# A nanobody against a ketosteroid isomerase-like protein

A phenylalanine stood out on one helix of the target, a ketosteroid isomerase-like protein from Actinomycetes. Alanines and a leucine lay nearby, with charged residues at the margins.

Target sequence: MDVGDIEKTVRAVYEAFNTADGARLDELFADEVVMVVPGATAVSGTFEGKAAVFAAFALMGELTGGTTRAEITRILTDASGAVVIAVDHATRHGRDVMAGYADVFDIEDGRVRRLQVYPADPAAMADFWR

Starting nanobody: QVQLQESGGGLVMTGGSLRLSCAVSGRFYGDYLLAWFRQAPGKEREFVSGMTWLGGDTYSADSVKDRFTISRDKTKNTVYLQMNSLKPEDTAVYYCAARAAYDLSGIPPPEDFKYWGQGTQVTVSS

Structure prediction before any mutation:
């Protein structure tokens, strides 16, 4: 794929997530997608297939009361995917929380085929989802 | 915030049909289970039928699975319950409810549903 098309797809994923646009997320993810969220948080796991991934996204929305938002700080792309440096923000029980991470995307035909999350600080990420 | 509004209830004769609608508005992060519950006078709310909004997986109580069909129209943001071969025991207030579609190994009880509509009355007469 063209590198510009990869970046557009990745930005569209974050925009759809940040605006809770589930229909757009459905278009942007492959049916056989795999998402890996490491750690022992409420949202951690290996999610195989679109149904499992979208169940995890719904849980993220429920746990944060719809306040979860990912802020991109940098995107690095090649012909098959991207590495995104980002920070999640949310308000949980009246407290503002944030956690930094990298998302590593494999993109095929304008759709996310694989997403691997790398927390910048696992303790901060665990606290974000506690 | 998810908001749900039911419509389509009414009076119908035994053996007749009705289609209930649940208009869904608000924002969806991922997939949600949209479900119909019903409550007859003096009874607890009971699960009728449900489906995941994006995935389209359907679930129905054994008592209605041969007669009721759940579907959705994503263009209209609406979930439907087609009720055929209605019986007097189907008389109840029907509620649309929603919850996040995680951990659906069984039918979640009503207390697991965060969002509820106001209900629509269905009366099946002899």

All structures and outcomes here were computed, so they reflect how a model saw the interface and not what an experiment found. Numbering runs sequentially along each chain, without an antibody scheme.

At the start, the nanobody's CDR1 and CDR2 met that phenylalanine, target F54, while CDR3 lay farther along the helix. Each design was made from the current lead and compared with it.

## CDR2 and target F54

The first mutation, L54I, changed a binder leucine that rested against target F54. The design scored above the starting nanobody and became the current lead. Isoleucine kept F54 and also reached target D26 and K50, although binder Y32 and K114 lost their polar bonds to target E62. Branching nearer the backbone probably fitted this surface better.

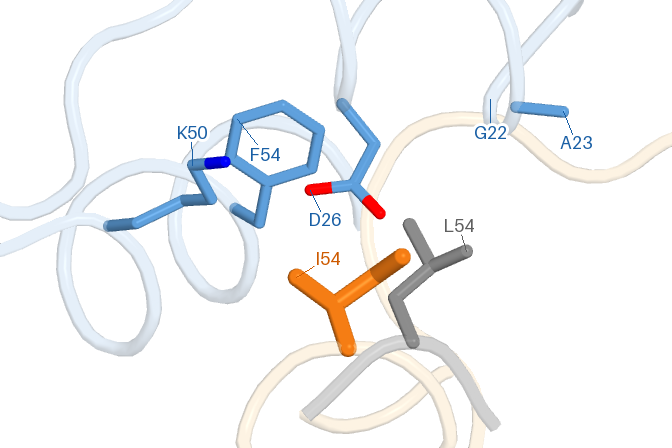
Binder L54I near target D26, K50 and F54, with the old side chain gray, the new one orange and target residues blue. Dashes in these pictures mark polar contacts in a single prediction; only those that persist from model to model count as bonds in the text.

## The flanks of the site

R27L replaced a CDR1 arginine that lay against target A20 and D21 and formed a salt bridge with the latter. It scored far below the current lead, and the nanobody could not be placed reliably. Leucine lacks arginine's reach and hydrogen-bond donors, which this polar edge may have needed.

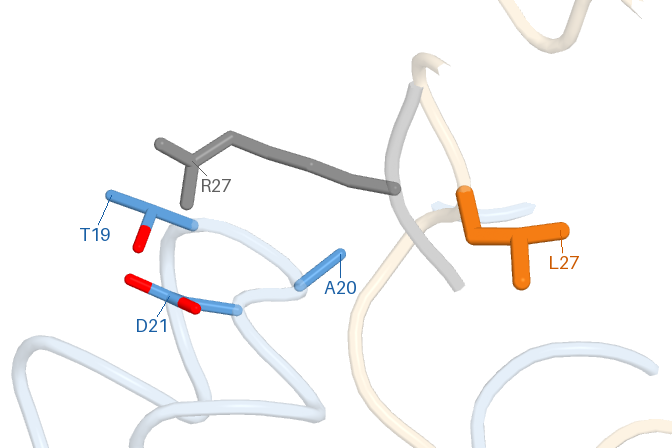
R27L, overlaid on the lead's pose, beside target T19, A20 and D21.

On the other flank, Y102K altered a CDR3 tyrosine that contacted target L59 and E62. This design fell far below the current lead, with no dependable binding geometry. Although E62 offered an opposite charge, lysine was probably a poor neighbor for the nonpolar L59.

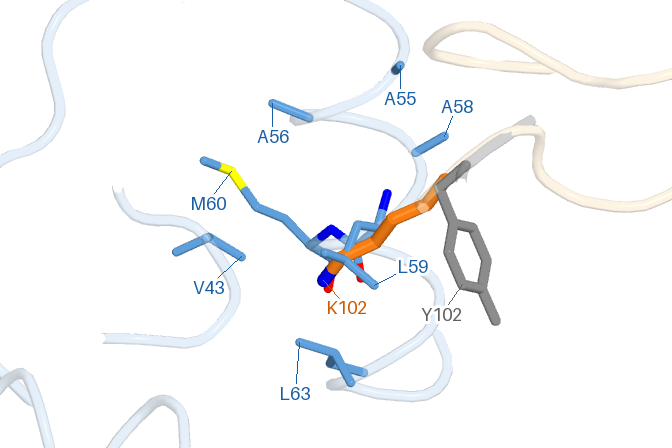
Y102K, overlaid on the lead's pose, near target A55, A58, L59 and M60.

## The middle of the helix

G30A+D31E changed adjacent CDR1 residues. G30 had grazed target F54, F57 and A58, while D31 leaned on F54 and shared a backbone hydrogen bond with it. The pair scored far below the current lead and left the arrangement of the complex uncertain. Both mutations added bulk where the backbones ran close, so crowding was plausible, but neither was tested alone.

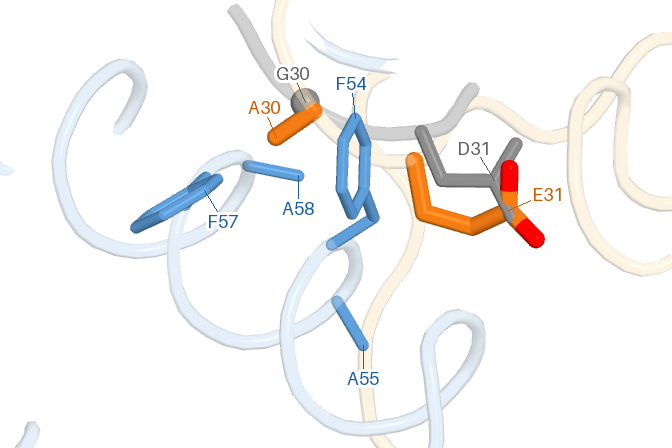
G30A+D31E, overlaid on the lead's pose, against target F54, A55, F57 and A58.

D31S+G55E shortened the same aspartate and put a charge on a CDR2 glycine that skimmed target A51. The result scored below the current lead. S31 still touched F54 and added target A55, but traded the backbone bond with F54 for a hydrogen bond to the A51 backbone. E55 hardly engaged the target, and binder Y29 lost target G61 and T68, suggesting that CDR1 had shifted unfavorably.

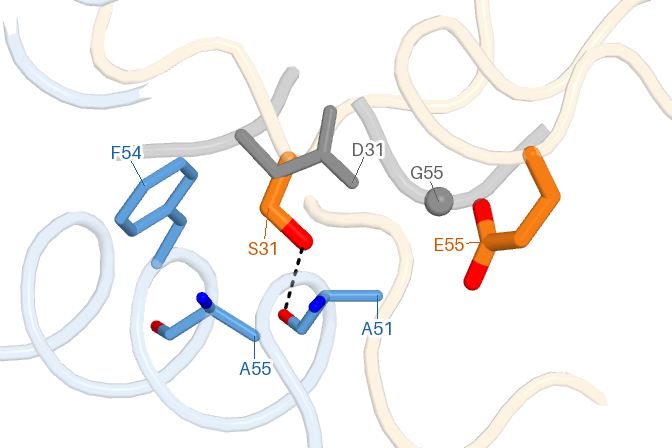
D31S+G55E near target A51, F54 and A55.

## CDR3 away from the target

G106R changed a glycine that made no lasting contact with the target. It scored above the current lead and was carried forward. The arginine made no lasting contact either, so the interface did not explain the gain.

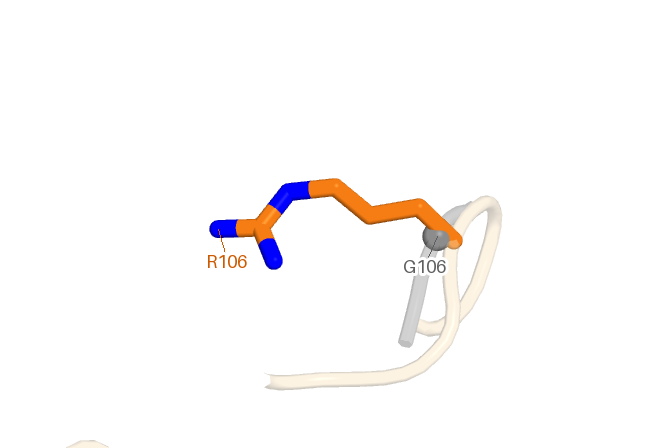
G106R, with no target residue near enough to be drawn.

## CDR1 and the turn around target G22

F28L replaced a binder phenylalanine whose backbone was hydrogen-bonded to that of target G22. The design scored far below the current lead. L28 only brushed A20 and G22, the backbone bond disappeared, and binder R27 left target D21 for the backbone of N18. The ring may have supported the loop conformation that this lead relied on.

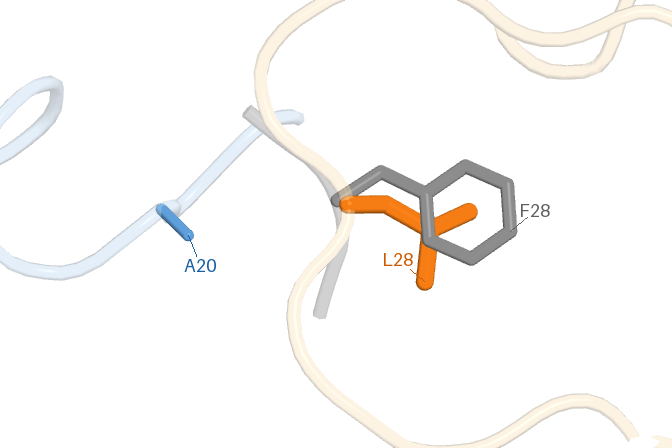
F28L beside target A20.

F28L+P109D combined that mutation with a change to a CDR3 proline that had no steady hold on the target. It too came in far below the current lead. The G22 bond and D21 salt bridge were again missing, and D109 found no partner. F28L alone could have accounted for the drop.

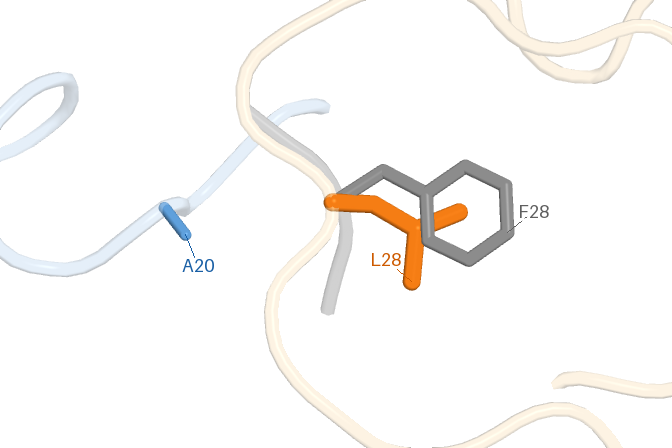
The F28L mutation of F28L+P109D, beside target A20.

F28M+D31A changed the binder residues whose backbones bonded to target G22 and F54. It scored far below the current lead, and no trustworthy complex emerged. Methionine and alanine can form the same backbone bonds, so the cause may have been altered loop shape, from either mutation or both.

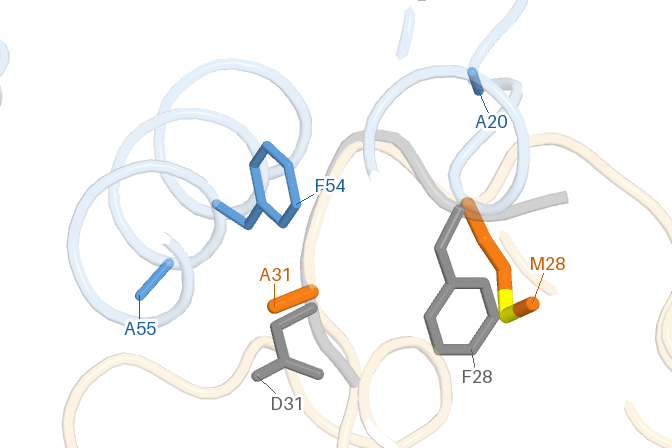
F28M+D31A near target A20, F54 and A55.

## The base of CDR3

F113Y added a hydroxyl to a binder ring that lacked any persistent target contact. The design scored about level with the current lead and was not kept. Y113 also stayed off the target, leaving the hydroxyl little to contribute.

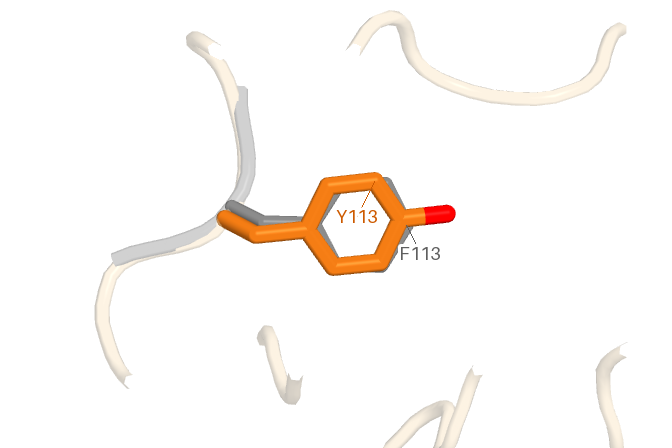
F113Y, with no target residue within drawing range.

## The pocket by target F17 and its rim

Y29W+G55M enlarged both a CDR1 tyrosine and the CDR2 glycine near target A51. Y29 had nestled among target F17, A20, G61, G66 and T68, hydrogen-bonding to the G66 backbone. The design scored below the current lead. W29 kept those neighbors but bonded to the backbones of F17 and A58 instead, while M55 covered target K50, A51 and F54. The G22 bond and D21 salt bridge were lost. The larger ring may have displaced CDR1, though its effect could not be separated from the methionine's.

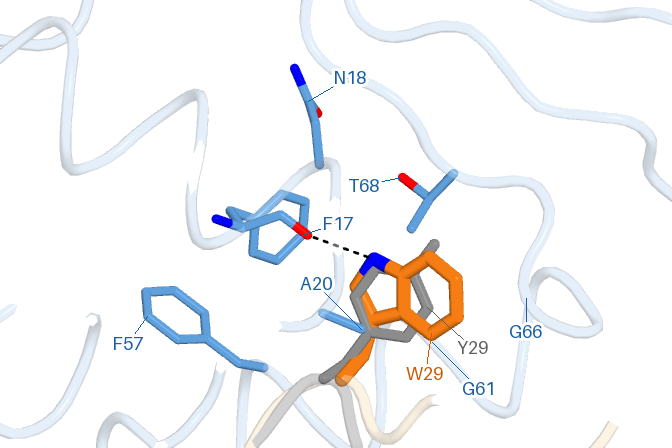
The Y29W mutation of Y29W+G55M, among target F17, A20, G61, G66 and T68.

F28Q put a polar side chain on the binder residue bonded to the G22 backbone. It scored below the current lead, though less severely than F28L had. Q28 retained that bond and added one to the target A20 backbone, but R27 lost D21. Preserving the backbone pairing may have limited the damage.

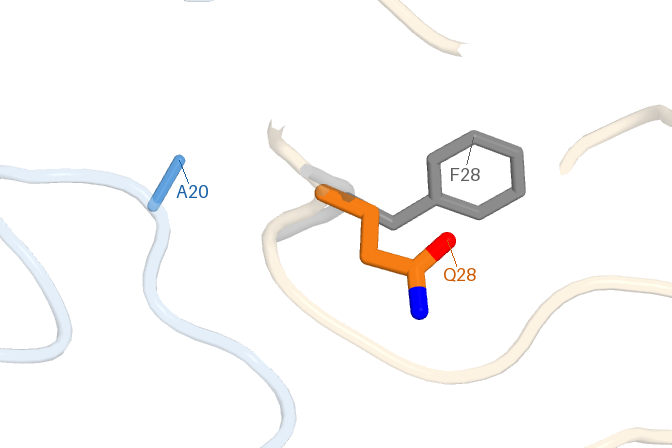
F28Q beside target A20.

## Along the helix from K50 to E62

G55L+Y102V enlarged the glycine that skimmed target A51 and shrank the tyrosine lying on target L59 and E62. The pair scored above the current lead and replaced it. L55 covered target K50, A51 and F54, and V102 settled on A55. Binder Q1 gained a hydrogen bond to E62, and R27 bonded to the N18 backbone, while the D21 salt bridge and G22 bond disappeared. Aliphatic side chains probably suited this largely nonpolar face, but neither mutation could take sole credit, especially as M55 had reached the same residues in a lower-scoring design.

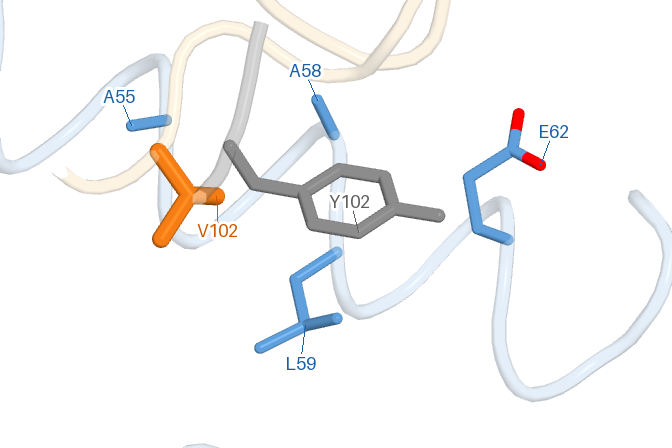
The Y102V mutation of G55L+Y102V, near target A55, A58, L59 and E62.

L55D+A101S changed the new leucine over target K50, A51 and F54, along with a CDR3 alanine that lightly touched A55. It scored far below the current lead, with no convincing placement on the target. Burying a carboxylate against A51 and F54 would be costly even with K50 nearby, although the serine may also have contributed.

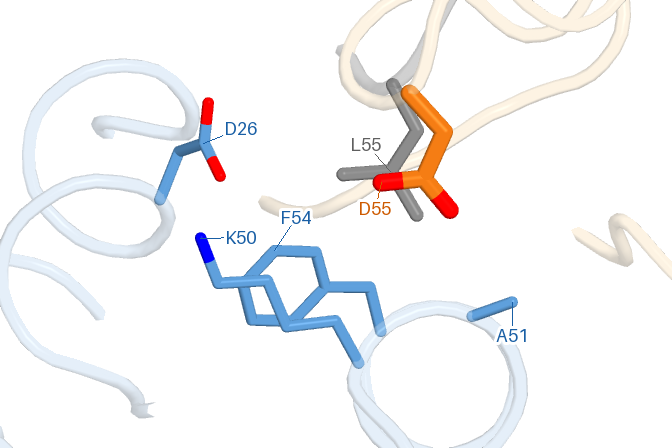
L55D+A101S, overlaid on the lead's pose, with target D26, K50, A51 and F54.

D31Y+L55W put large rings in place of the binder aspartate and leucine that both rested on target F54. The design landed far below the current lead, and its position on the target was unresolved. There may have been too little room for one or both rings.

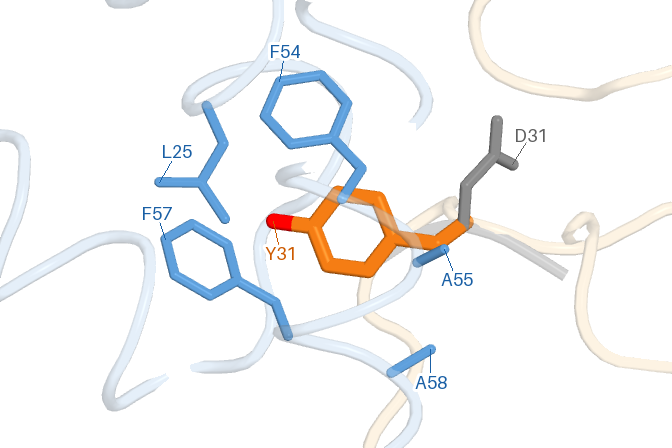
The D31Y mutation of D31Y+L55W, near target F54, A55, F57 and A58.

## The edge of CDR1 and the stem of CDR3

F28L+R99V changed binder F28, which by now only grazed target A20, and a CDR3 arginine without a stable target contact. It scored above the current lead and took its place. L28 also just grazed A20, V99 stayed clear of the target, and binder A100 and V102 lost target A58 and A55, respectively. These contacts did not explain the gain. F28L may have become tolerable because the G22 bond was already gone, or R99V may have compensated for it.

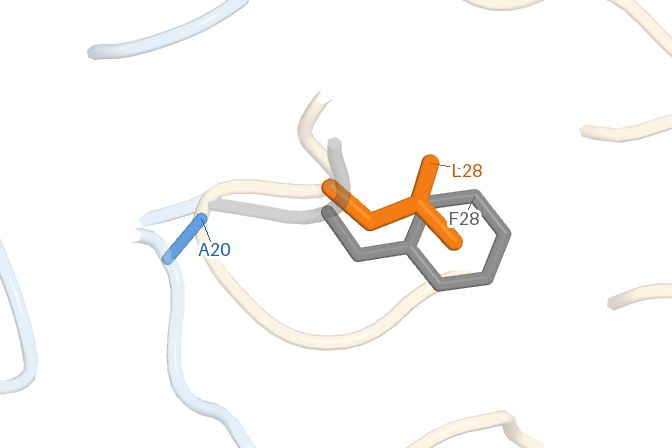
The F28L mutation of F28L+R99V, beside target A20.

## What the target asked of a binder

That design was the best overall. It carried F28L+L54I+G55L+R99V+Y102V+G106R and scored far above the starting nanobody, with a confidently predicted interface.

Final nanobody: QVQLQESGGGLVMTGGSLRLSCAVSGRLYGDYLLAWFRQAPGKEREFVSGMTWILGDTYSADSVKDRFTISRDKTKNTVYLQMNSLKPEDTAVYYCAAVAAVDLSRIPPPEDFKYWGQGTQVTVSS

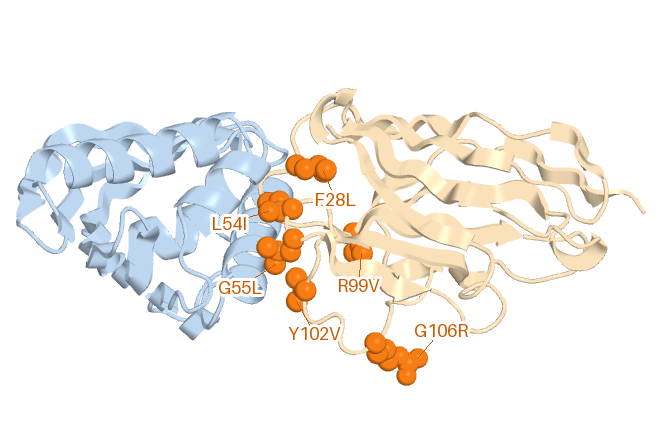
The final complex, with the target pale blue, the binder pale orange and side chains that differ from the start as orange spheres.

The predictions favored a CDR1 with tyrosine at position 29, filling the pocket by target F17 and bonding to the G66 backbone. They also favored keeping G30 and D31 close against the helix at target F54, although these positions were only changed in pairs of mutations. Arginine suited binder position 27, whether it met target D21 or the N18 backbone.

Along the helix, the preferred side chains were aliphatic and moderate in size: binder I54 and L55 around target F54, and V102 by target L59. Target E62 was met by polar partners, namely binder Q1, Y32, K114 and Y115, none of which was varied.

The predictions argued against leucine at binder position 27, lysine at 102, and combinations that put acids at 55 or extra bulk at 30 and 31. Position 28 depended on context, with replacements faring poorly while its backbone paired with target G22.